# Substitutions in a minibinder against a carrier domain-containing protein

The target is a carrier domain-containing protein from Streptosporangiales.

Target sequence: MDQRTIEDLIIELVARDIRTDPESLRDRLEQTGDELPIDSLLAAEVVARLEAQCGVKLPTTAETARALRSVRDFAAIVLDLITAAARDQRVREGA

Starting binder sequence: SEAARRVERALLDLADEMIRQFERRIDRSGGRPLSDRRVRRLLESIKRFVKLIANLYAEQAGIPEAEVERLDARVSREIDRKFDAFLARRAARQ

Predicted structure:
Amino acid sequence: MDQRTIEDLIIELVARDIRTDPESLRDRLEQTGDELPIDSLLAAEVVARLEAQCGVKLPTTAETARALRSVRDFAAIVLDLITAAARDQRVREGA
Amino acid sequence: SEAARRVERALLDLADEMIRQFERRIDRSGGRPLSDRRVRRLLESIKRFVKLIANLYAEQAGIPEAEVERLDARVSREIDRKFDAFLARRAARQ
């Protein structure tokens, strides 16, 4: 799974909830510098859904909170967690 | 500290706003009932999100880590009270 795939997942989740076309949302994000057009409740739901679908738990840190405003930054945090989880699983299995 | 009180007030205001957003979503669905499990899951998501934002606000205000722990405990208790009030309102409407 790569950065673009996670960005696309975030865009699909948001577009569904605000009832807009995912391609239209993607175009808007490119024009507005990746700022997600979401209220706090939707942000919380997107976080919970990404955690469930990707099998990760976002850390409750200020860094994570800052990243949630940008689709690119949000996806980057999730990718780092997926990558770390995959490394940890390989170490456990290779022991 | 005065900064911790301001941050606490901001976090509880955020929780109130998120509960109002949830109530608006329920109203838009035409009164279609959500399951108790789904309601509890959404409330849990609100609480986790407010705790995430609490760490950002505390960092921005320069609040010491020990004070942040006490702030989190107070905010958690007040959020639970808000959820109890929400659930009571929901039960009364059924």

All structures and binding changes here are computed predictions, not measurements.

## Trial 1

In the starting binder, Leu11 changes to Ala, Phe49 to Tyr and Gln94 to Asn. Only Phe49 has steady contact with the target, resting against its Ser40, Ala43, Ala44 and Leu68.

The variant is predicted to be neither stronger nor weaker, so the starting design remains the running best. Tyr49 meets the same residues, which suggests that this patch accepts an aromatic ring with or without a hydroxyl.

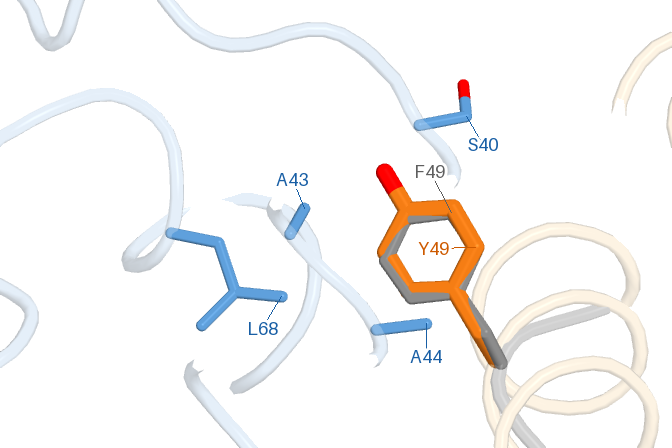
Phe49 to Tyr, with the old side chain in gray, the new one in orange and target Ser40, Ala43, Ala44 and Leu68 in blue. Dashes in these pictures mark polar contacts in a single prediction; only those that persist from model to model count as bonds in the text.

## Trial 2

The binder's first helix receives Met18 to Ala, Gln21 to Leu and Arg24 to Ala. Met18 lies against target Ser40. Gln21 contacts target Asp39 and Leu41, hydrogen bonding to the latter's backbone, while Arg24 has no steady target partner.

With these substitutions, predicted binding improves, and the variant becomes the running best. Leu21 keeps the same neighbors without the hydrogen bond, and Ala18 only grazes target Ser40 and Leu41. Binder Leu14 and Glu17 now reach Ser40, and binder Phe22 meets Leu41. A smaller residue at 18 and a nonpolar one at 21 may let the helix settle closer, although no substitution is tested alone.

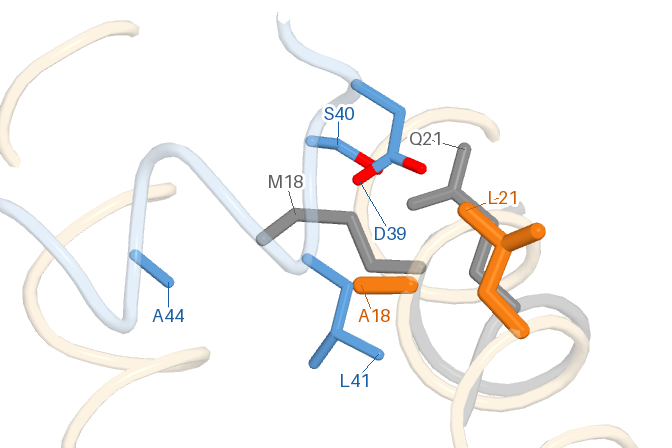
Gln21 to Leu and Met18 to Ala, beside target Asp39, Ser40 and Leu41.

## Trial 3

The only substitution is Leu52 to Ile, in the binder's second helix. Leu52 touches target Thr60, Thr64, Ala65 and Leu68.

The binder's modelled hold on the target is stronger, and Ile52 is carried forward. It gives up Leu68 but keeps its other partners, while binder Ser45 gains contact with target Ala44, and binder Ile53 with target Ala65. Leucine and isoleucine are isomers, so shape is the likely cause: branching nearer the backbone may seat the helix better.

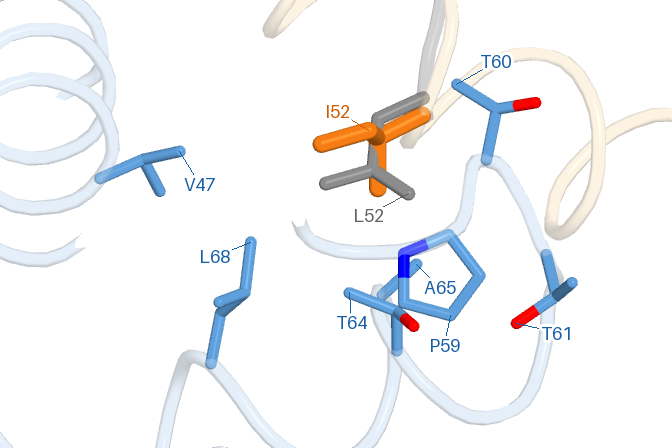
Leu52 to Ile, among target Thr60, Thr64, Ala65 and Leu68.

## Trial 4

This trial combines Ala18 to Asp with Glu59 to Met. In the running best, Ala18 sits against target Ser40 and makes a backbone hydrogen bond to it. Glu59 touches target Ala62 and forms a salt bridge with target Arg66.

Computationally, the variant binds far less favorably than the running best and is set aside. No reliable bound arrangement emerges, so its contacts are unknown. Aspartate may bring charge into a tight space, and methionine cannot form a salt bridge; either could contribute.

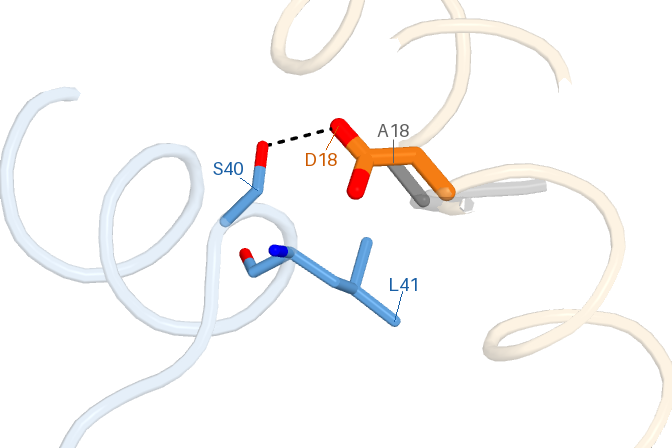
Ala18 to Asp, beside target Ser40 and Leu41.

## Trial 5

The substitutions are Glu17 to Tyr, Asn55 to Thr and Glu59 to Tyr. Glu17 hydrogen bonds to target Ser40, and Glu59 pairs with target Arg66. Asn55 lies against target Thr60 and Thr61, hydrogen bonding to the Thr60 backbone.

Predicted affinity decreases sharply, and the running best stands. The variant cannot be placed on the target with confidence. Disturbing polar contacts on both helices at once is a plausible cause, since tyrosine lacks glutamate's charge and threonine lacks asparagine's reach.

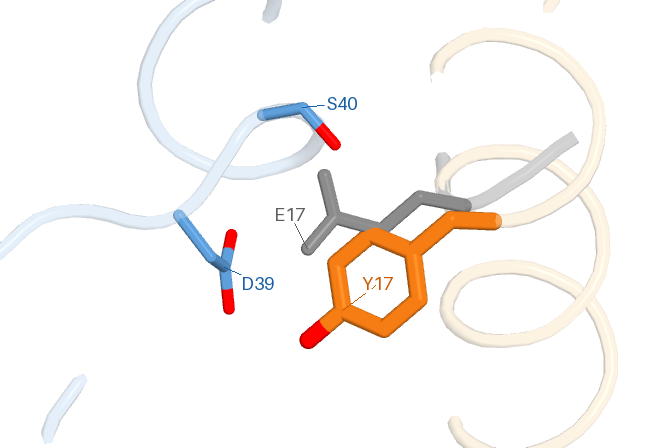
Glu17 to Tyr near target Asp39 and Ser40, with the variant laid onto the earlier design's pose.

## Trial 6

Here Ala18 to Ser accompanies Arg48 to Lys. Ala18 adjoins target Ser40. Arg48 forms a salt bridge with target Glu51, leans on target Lys57 and hydrogen bonds to the backbone of target Leu58.

The pair does essentially nothing to predicted binding and is not kept. Ser18 hydrogen bonds to Ser40, and Lys48 preserves the salt bridge and backbone bond. Binder Leu14 and Glu17 lose Ser40, and binder Ile53 loses target Ala65. Similar size at 18 and the same charge at 48 probably explain the tolerance.

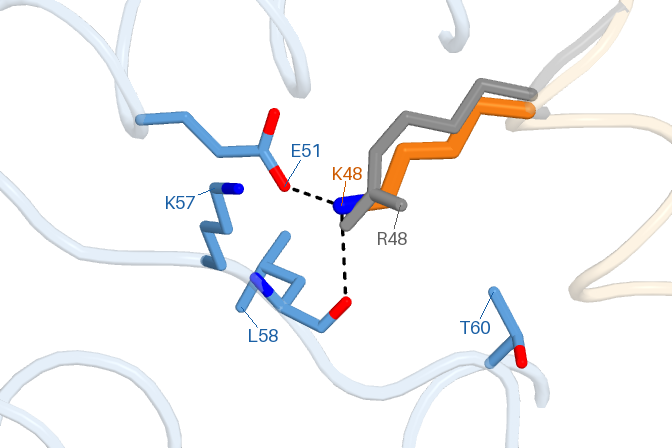
Arg48 to Lys, with target Glu51, Lys57 and Leu58.

## Trial 7

Binder Leu14 changes to Ala, Ile46 to Val and Glu59 to Asn. Leu14 touches target Ser40, Ile46 touches target Leu41, and Glu59 contacts target Ala62 and Arg66.

The variant is predicted to be a much weaker binder and is discarded. Its position on the target is uncertain. Every replacement is shorter, and asparagine is uncharged, so looser packing and a lost salt bridge may both matter.

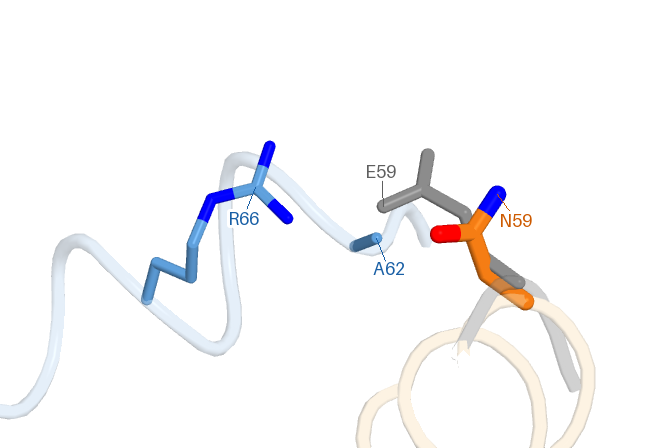
Glu59 to Asn, beside target Ala62 and Arg66.

## Trial 8

This variant carries Ala18 to Ile, Leu21 to Pro and Ser45 to Ala. On the target, Ala18 meets Ser40, Leu21 meets Asp39 and Leu41, and Ser45 meets Ala44.

Binding is expected to be severely compromised, so the running best is retained. Ile18 touches Ser40 and Leu41, Pro21 keeps only Leu41, and Ala45 skims target Ala44 and Ala48. Binder Leu14 and Glu17 lose Ser40, and binder Leu42 loses Leu41. Proline, which lacks the amide hydrogen used in helical bonding, may distort the first helix, while isoleucine may push it outward.

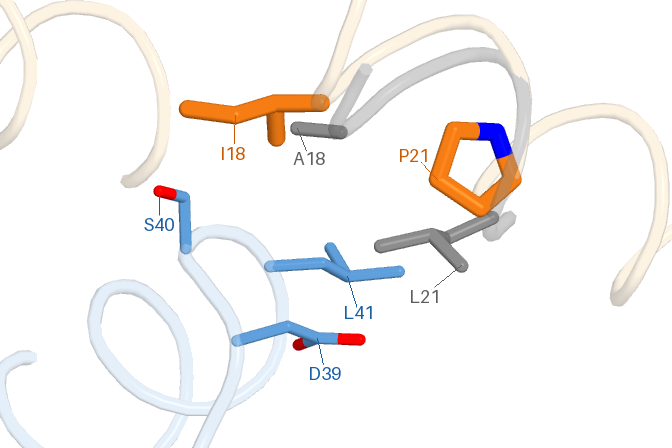
Ala18 to Ile and Leu21 to Pro, facing target Asp39, Ser40 and Leu41.

## Trial 9

The substitutions are Leu14 to Thr, Phe22 to Leu and Leu42 to Ile. Leu14 rests on target Ser40, Phe22 on target Leu41, and Leu42 on target Leu41 and Glu45.

The computed hold on the target is about unchanged, and the variant is not adopted. The new side chains make only glancing contact, while binder Ala18 now packs against Leu41. These positions may be peripheral enough to tolerate lighter packing.

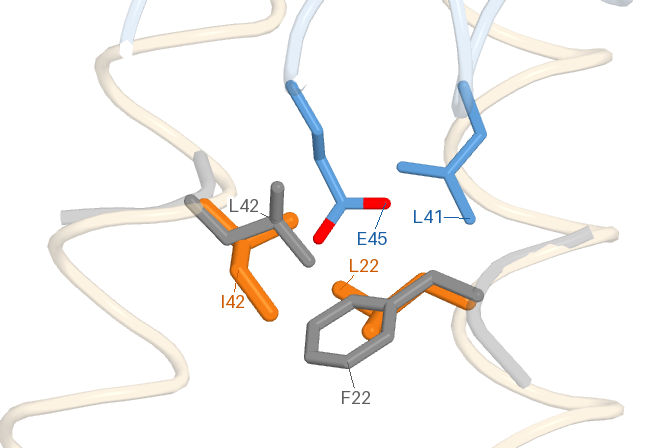
Leu42 to Ile and Phe22 to Leu, near target Leu41 and Glu45.

## Trial 10

The second helix receives Ile46 to Lys and Phe49 to Leu. Ile46 contacts target Leu41, and Phe49 covers target Ser40, Ala43, Ala44 and Leu68.

In the calculation, this binder compares very unfavorably with the running best and is dropped. There is no dependable complex to inspect. Lysine would put a charge beside nonpolar Leu41, and leucine may fill the neighboring patch less well than a flat ring, but these effects cannot be separated.

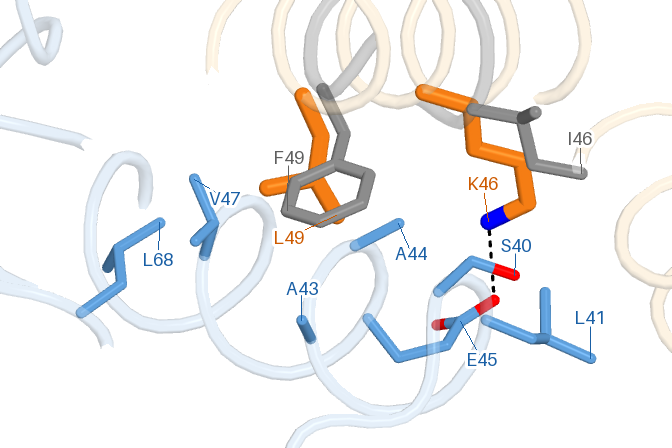
Phe49 to Leu and Ile46 to Lys, with target Ser40, Leu41, Ala43, Ala44 and Leu68.

## Trial 11

Ala18 to Ile is now combined with Leu21 to Thr and Arg48 to Trp. Ala18 and Leu21 cover the target from Asp39 to Leu41, and Arg48 engages target Glu51, Lys57 and Leu58.

Modelled affinity falls steeply, leaving the running best in place. No binding arrangement is trustworthy. Tryptophan cannot supply a positive charge to Glu51, and the beta-branched isoleucine and threonine may fit poorly in the first helix.

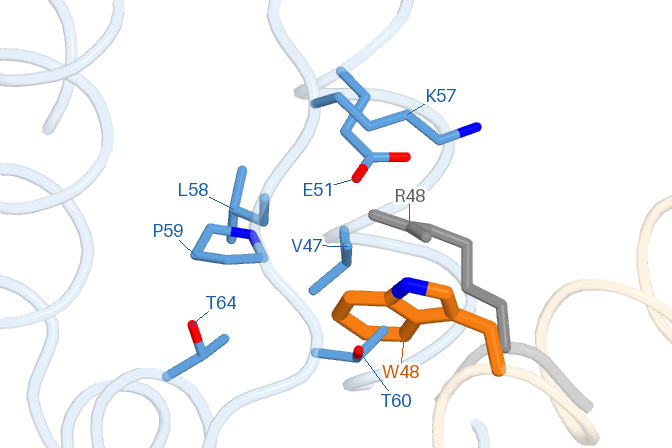
Arg48 to Trp, near target Glu51, Lys57, Leu58 and Pro59.

## Trial 12

Binder Leu14 changes to Arg, Leu42 to Lys and Arg48 to Trp. Between them, the leucines touch target Ser40, Leu41 and Glu45, while Arg48 pairs with target Glu51.

The predicted effect is to reduce binding greatly, and none of these substitutions is kept. Again the complex is too uncertain to give contacts. Trp48 is shared with trial 11, which makes it a suspect, but placing charges where leucines packed could also explain the loss.

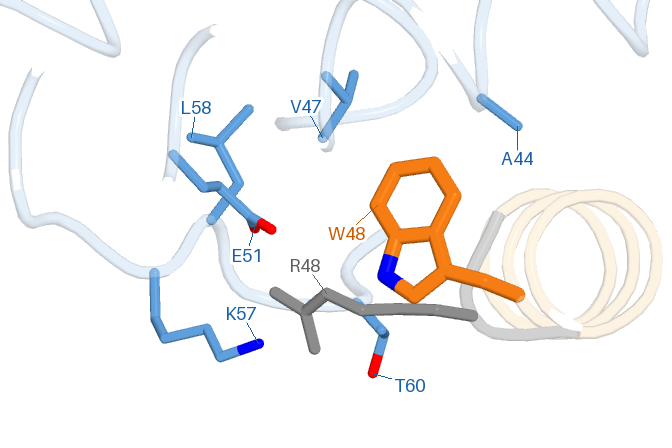
Arg48 to Trp, with target Ala44, Val47, Glu51 and Leu58.

## Trial 13

This trial pairs Arg48 to Lys with Phe49 to Tyr. Arg48 contacts target Glu51, Lys57 and Leu58, and Phe49 lies over target Ser40, Ala43, Ala44 and Leu68.

The variant is predicted to be the stronger binder and becomes the running best. Lys48 keeps the salt bridge and backbone hydrogen bond, packing against Glu51 and Leu58 instead of the like-charged Lys57. Tyr49 retains the ring's partners. Binder Leu14 gains a backbone hydrogen bond to target Ser40 and binder Ala18 reaches target Leu41, while binder Ile53 leaves target Ala65.

Each substitution appeared earlier, in different company, without a predicted gain. The benefit may therefore depend on their combination or on the surrounding sequence.

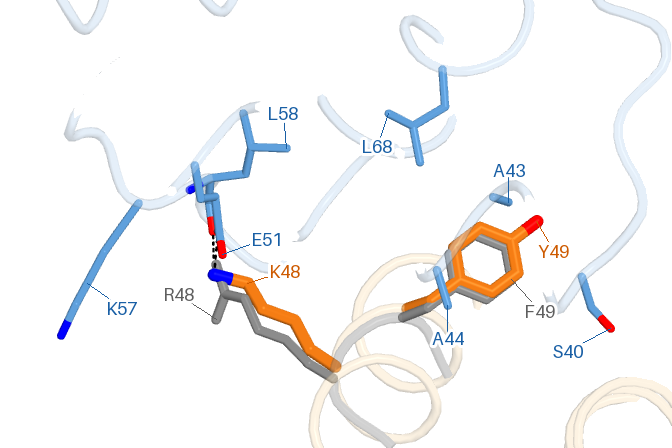
Phe49 to Tyr and Arg48 to Lys, with target Ser40, Ala44, Glu51, Leu58 and Leu68.

## Trial 14

The substitutions are Leu11 to Ala, Arg25 to Lys and Gln60 to Glu. Arg25 forms salt bridges with target Asp17 and Glu45 and touches target Leu41. Leu11 and Gln60 make no lasting target contact.

Predicted binding is left almost untouched, so the running best stays. Lys25 keeps the salt bridges but loses Leu41, and Glu60 pairs with target Arg69. Binder Ile53 and Asn55 gain packing, but hydrogen bonds from the first helix to target Ser40 disappear, and binder Arg38 approaches the like-charged target Arg49. The gains and losses plausibly cancel.

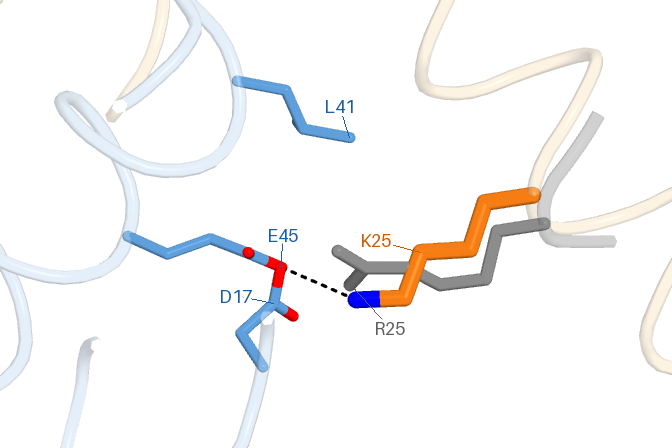
Arg25 to Lys, beside target Asp17, Leu41 and Glu45.

## Trial 15

Ser45 to Ala is made together with Lys82 to Arg. Ser45 sits against target Ala44, whereas Lys82, in the binder's third helix, has no steady target partner.

The modelled hold on the target is essentially the same, and neither substitution is carried forward. Ala45 still meets Ala44, and Arg82 gains no steady contact. The serine hydroxyl appears dispensable here.

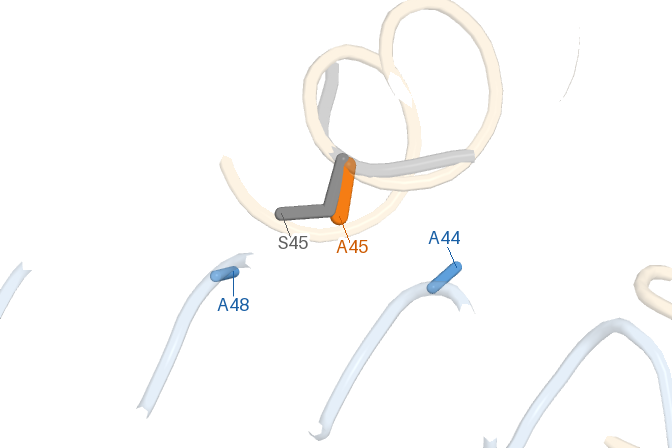
Ser45 to Ala, opposite target Ala44 and Ala48.

## Trial 16

The single substitution is Ile52 to Val. Ile52 lies against target Thr60, Thr64 and Ala65.

Computationally, the valine variant binds less favorably than the running best and is rejected. Val52 touches the same residues, so the contacts alone do not explain the loss. Valine keeps isoleucine's branching but is one carbon smaller, and may fill the site less completely.

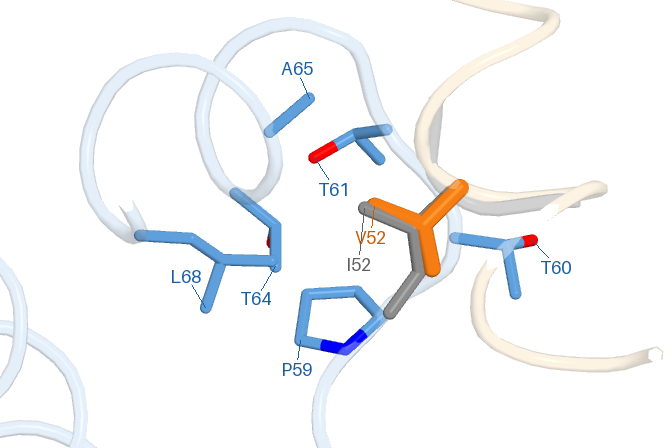
Ile52 to Val, among target Thr60, Thr64 and Ala65.

## The resulting design

The overall best is the design from trial 13, which has a confidently modelled interface and is predicted to bind far better than the start. It carries Met18 to Ala, Gln21 to Leu, Arg24 to Ala, Arg48 to Lys, Phe49 to Tyr and Leu52 to Ile.

Final binder sequence: SEAARRVERALLDLADEAIRLFEARIDRSGGRPLSDRRVRRLLESIKKYVKIIANLYAEQAGIPEAEVERLDARVSREIDRKFDAFLARRAARQ

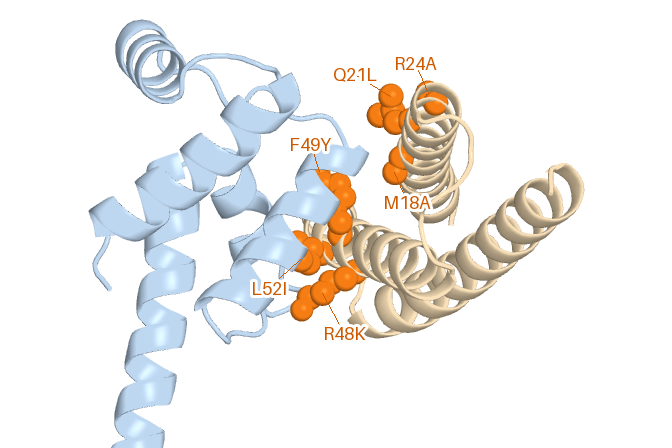
The whole final complex, with the target in pale blue, the binder in pale orange and side chains that differ from the start as orange spheres.

## What this target wants from a binder

The predictions favor close, largely nonpolar packing around target Ser40 and Leu41. The binder provides it with a small residue at 18, leucine at 21 and isoleucine at 46, while its Glu17 hydrogen bonds to Ser40. Binder positions 14, 22 and 42 tolerate modest uncharged replacements, and 45 accepts serine or alanine. Along the second helix, the favored residues are an aromatic at 49 and isoleucine at 52. The latter is the clearest preference, because single substitutions place it above both leucine and valine.

Around this core, the favored designs match the target's charges: a positive residue at 25 for target Asp17 and Glu45, another at 48 for target Glu51, and glutamate at 59 for target Arg66. Binder Lys48 does best alongside Tyr49. Binder Asn55 bonds to the backbone of target Thr60, and binder Leu56, never varied, covers target Ala62, Ala65 and Arg66.

The predictions disfavor variants with aspartate or isoleucine at binder position 18, proline or threonine at 21, positive charges at 14, 42 or 46, tryptophan at 48, leucine at 49, or loss of Glu59. Each of these came with other substitutions, so they are reasons for caution rather than isolated causes.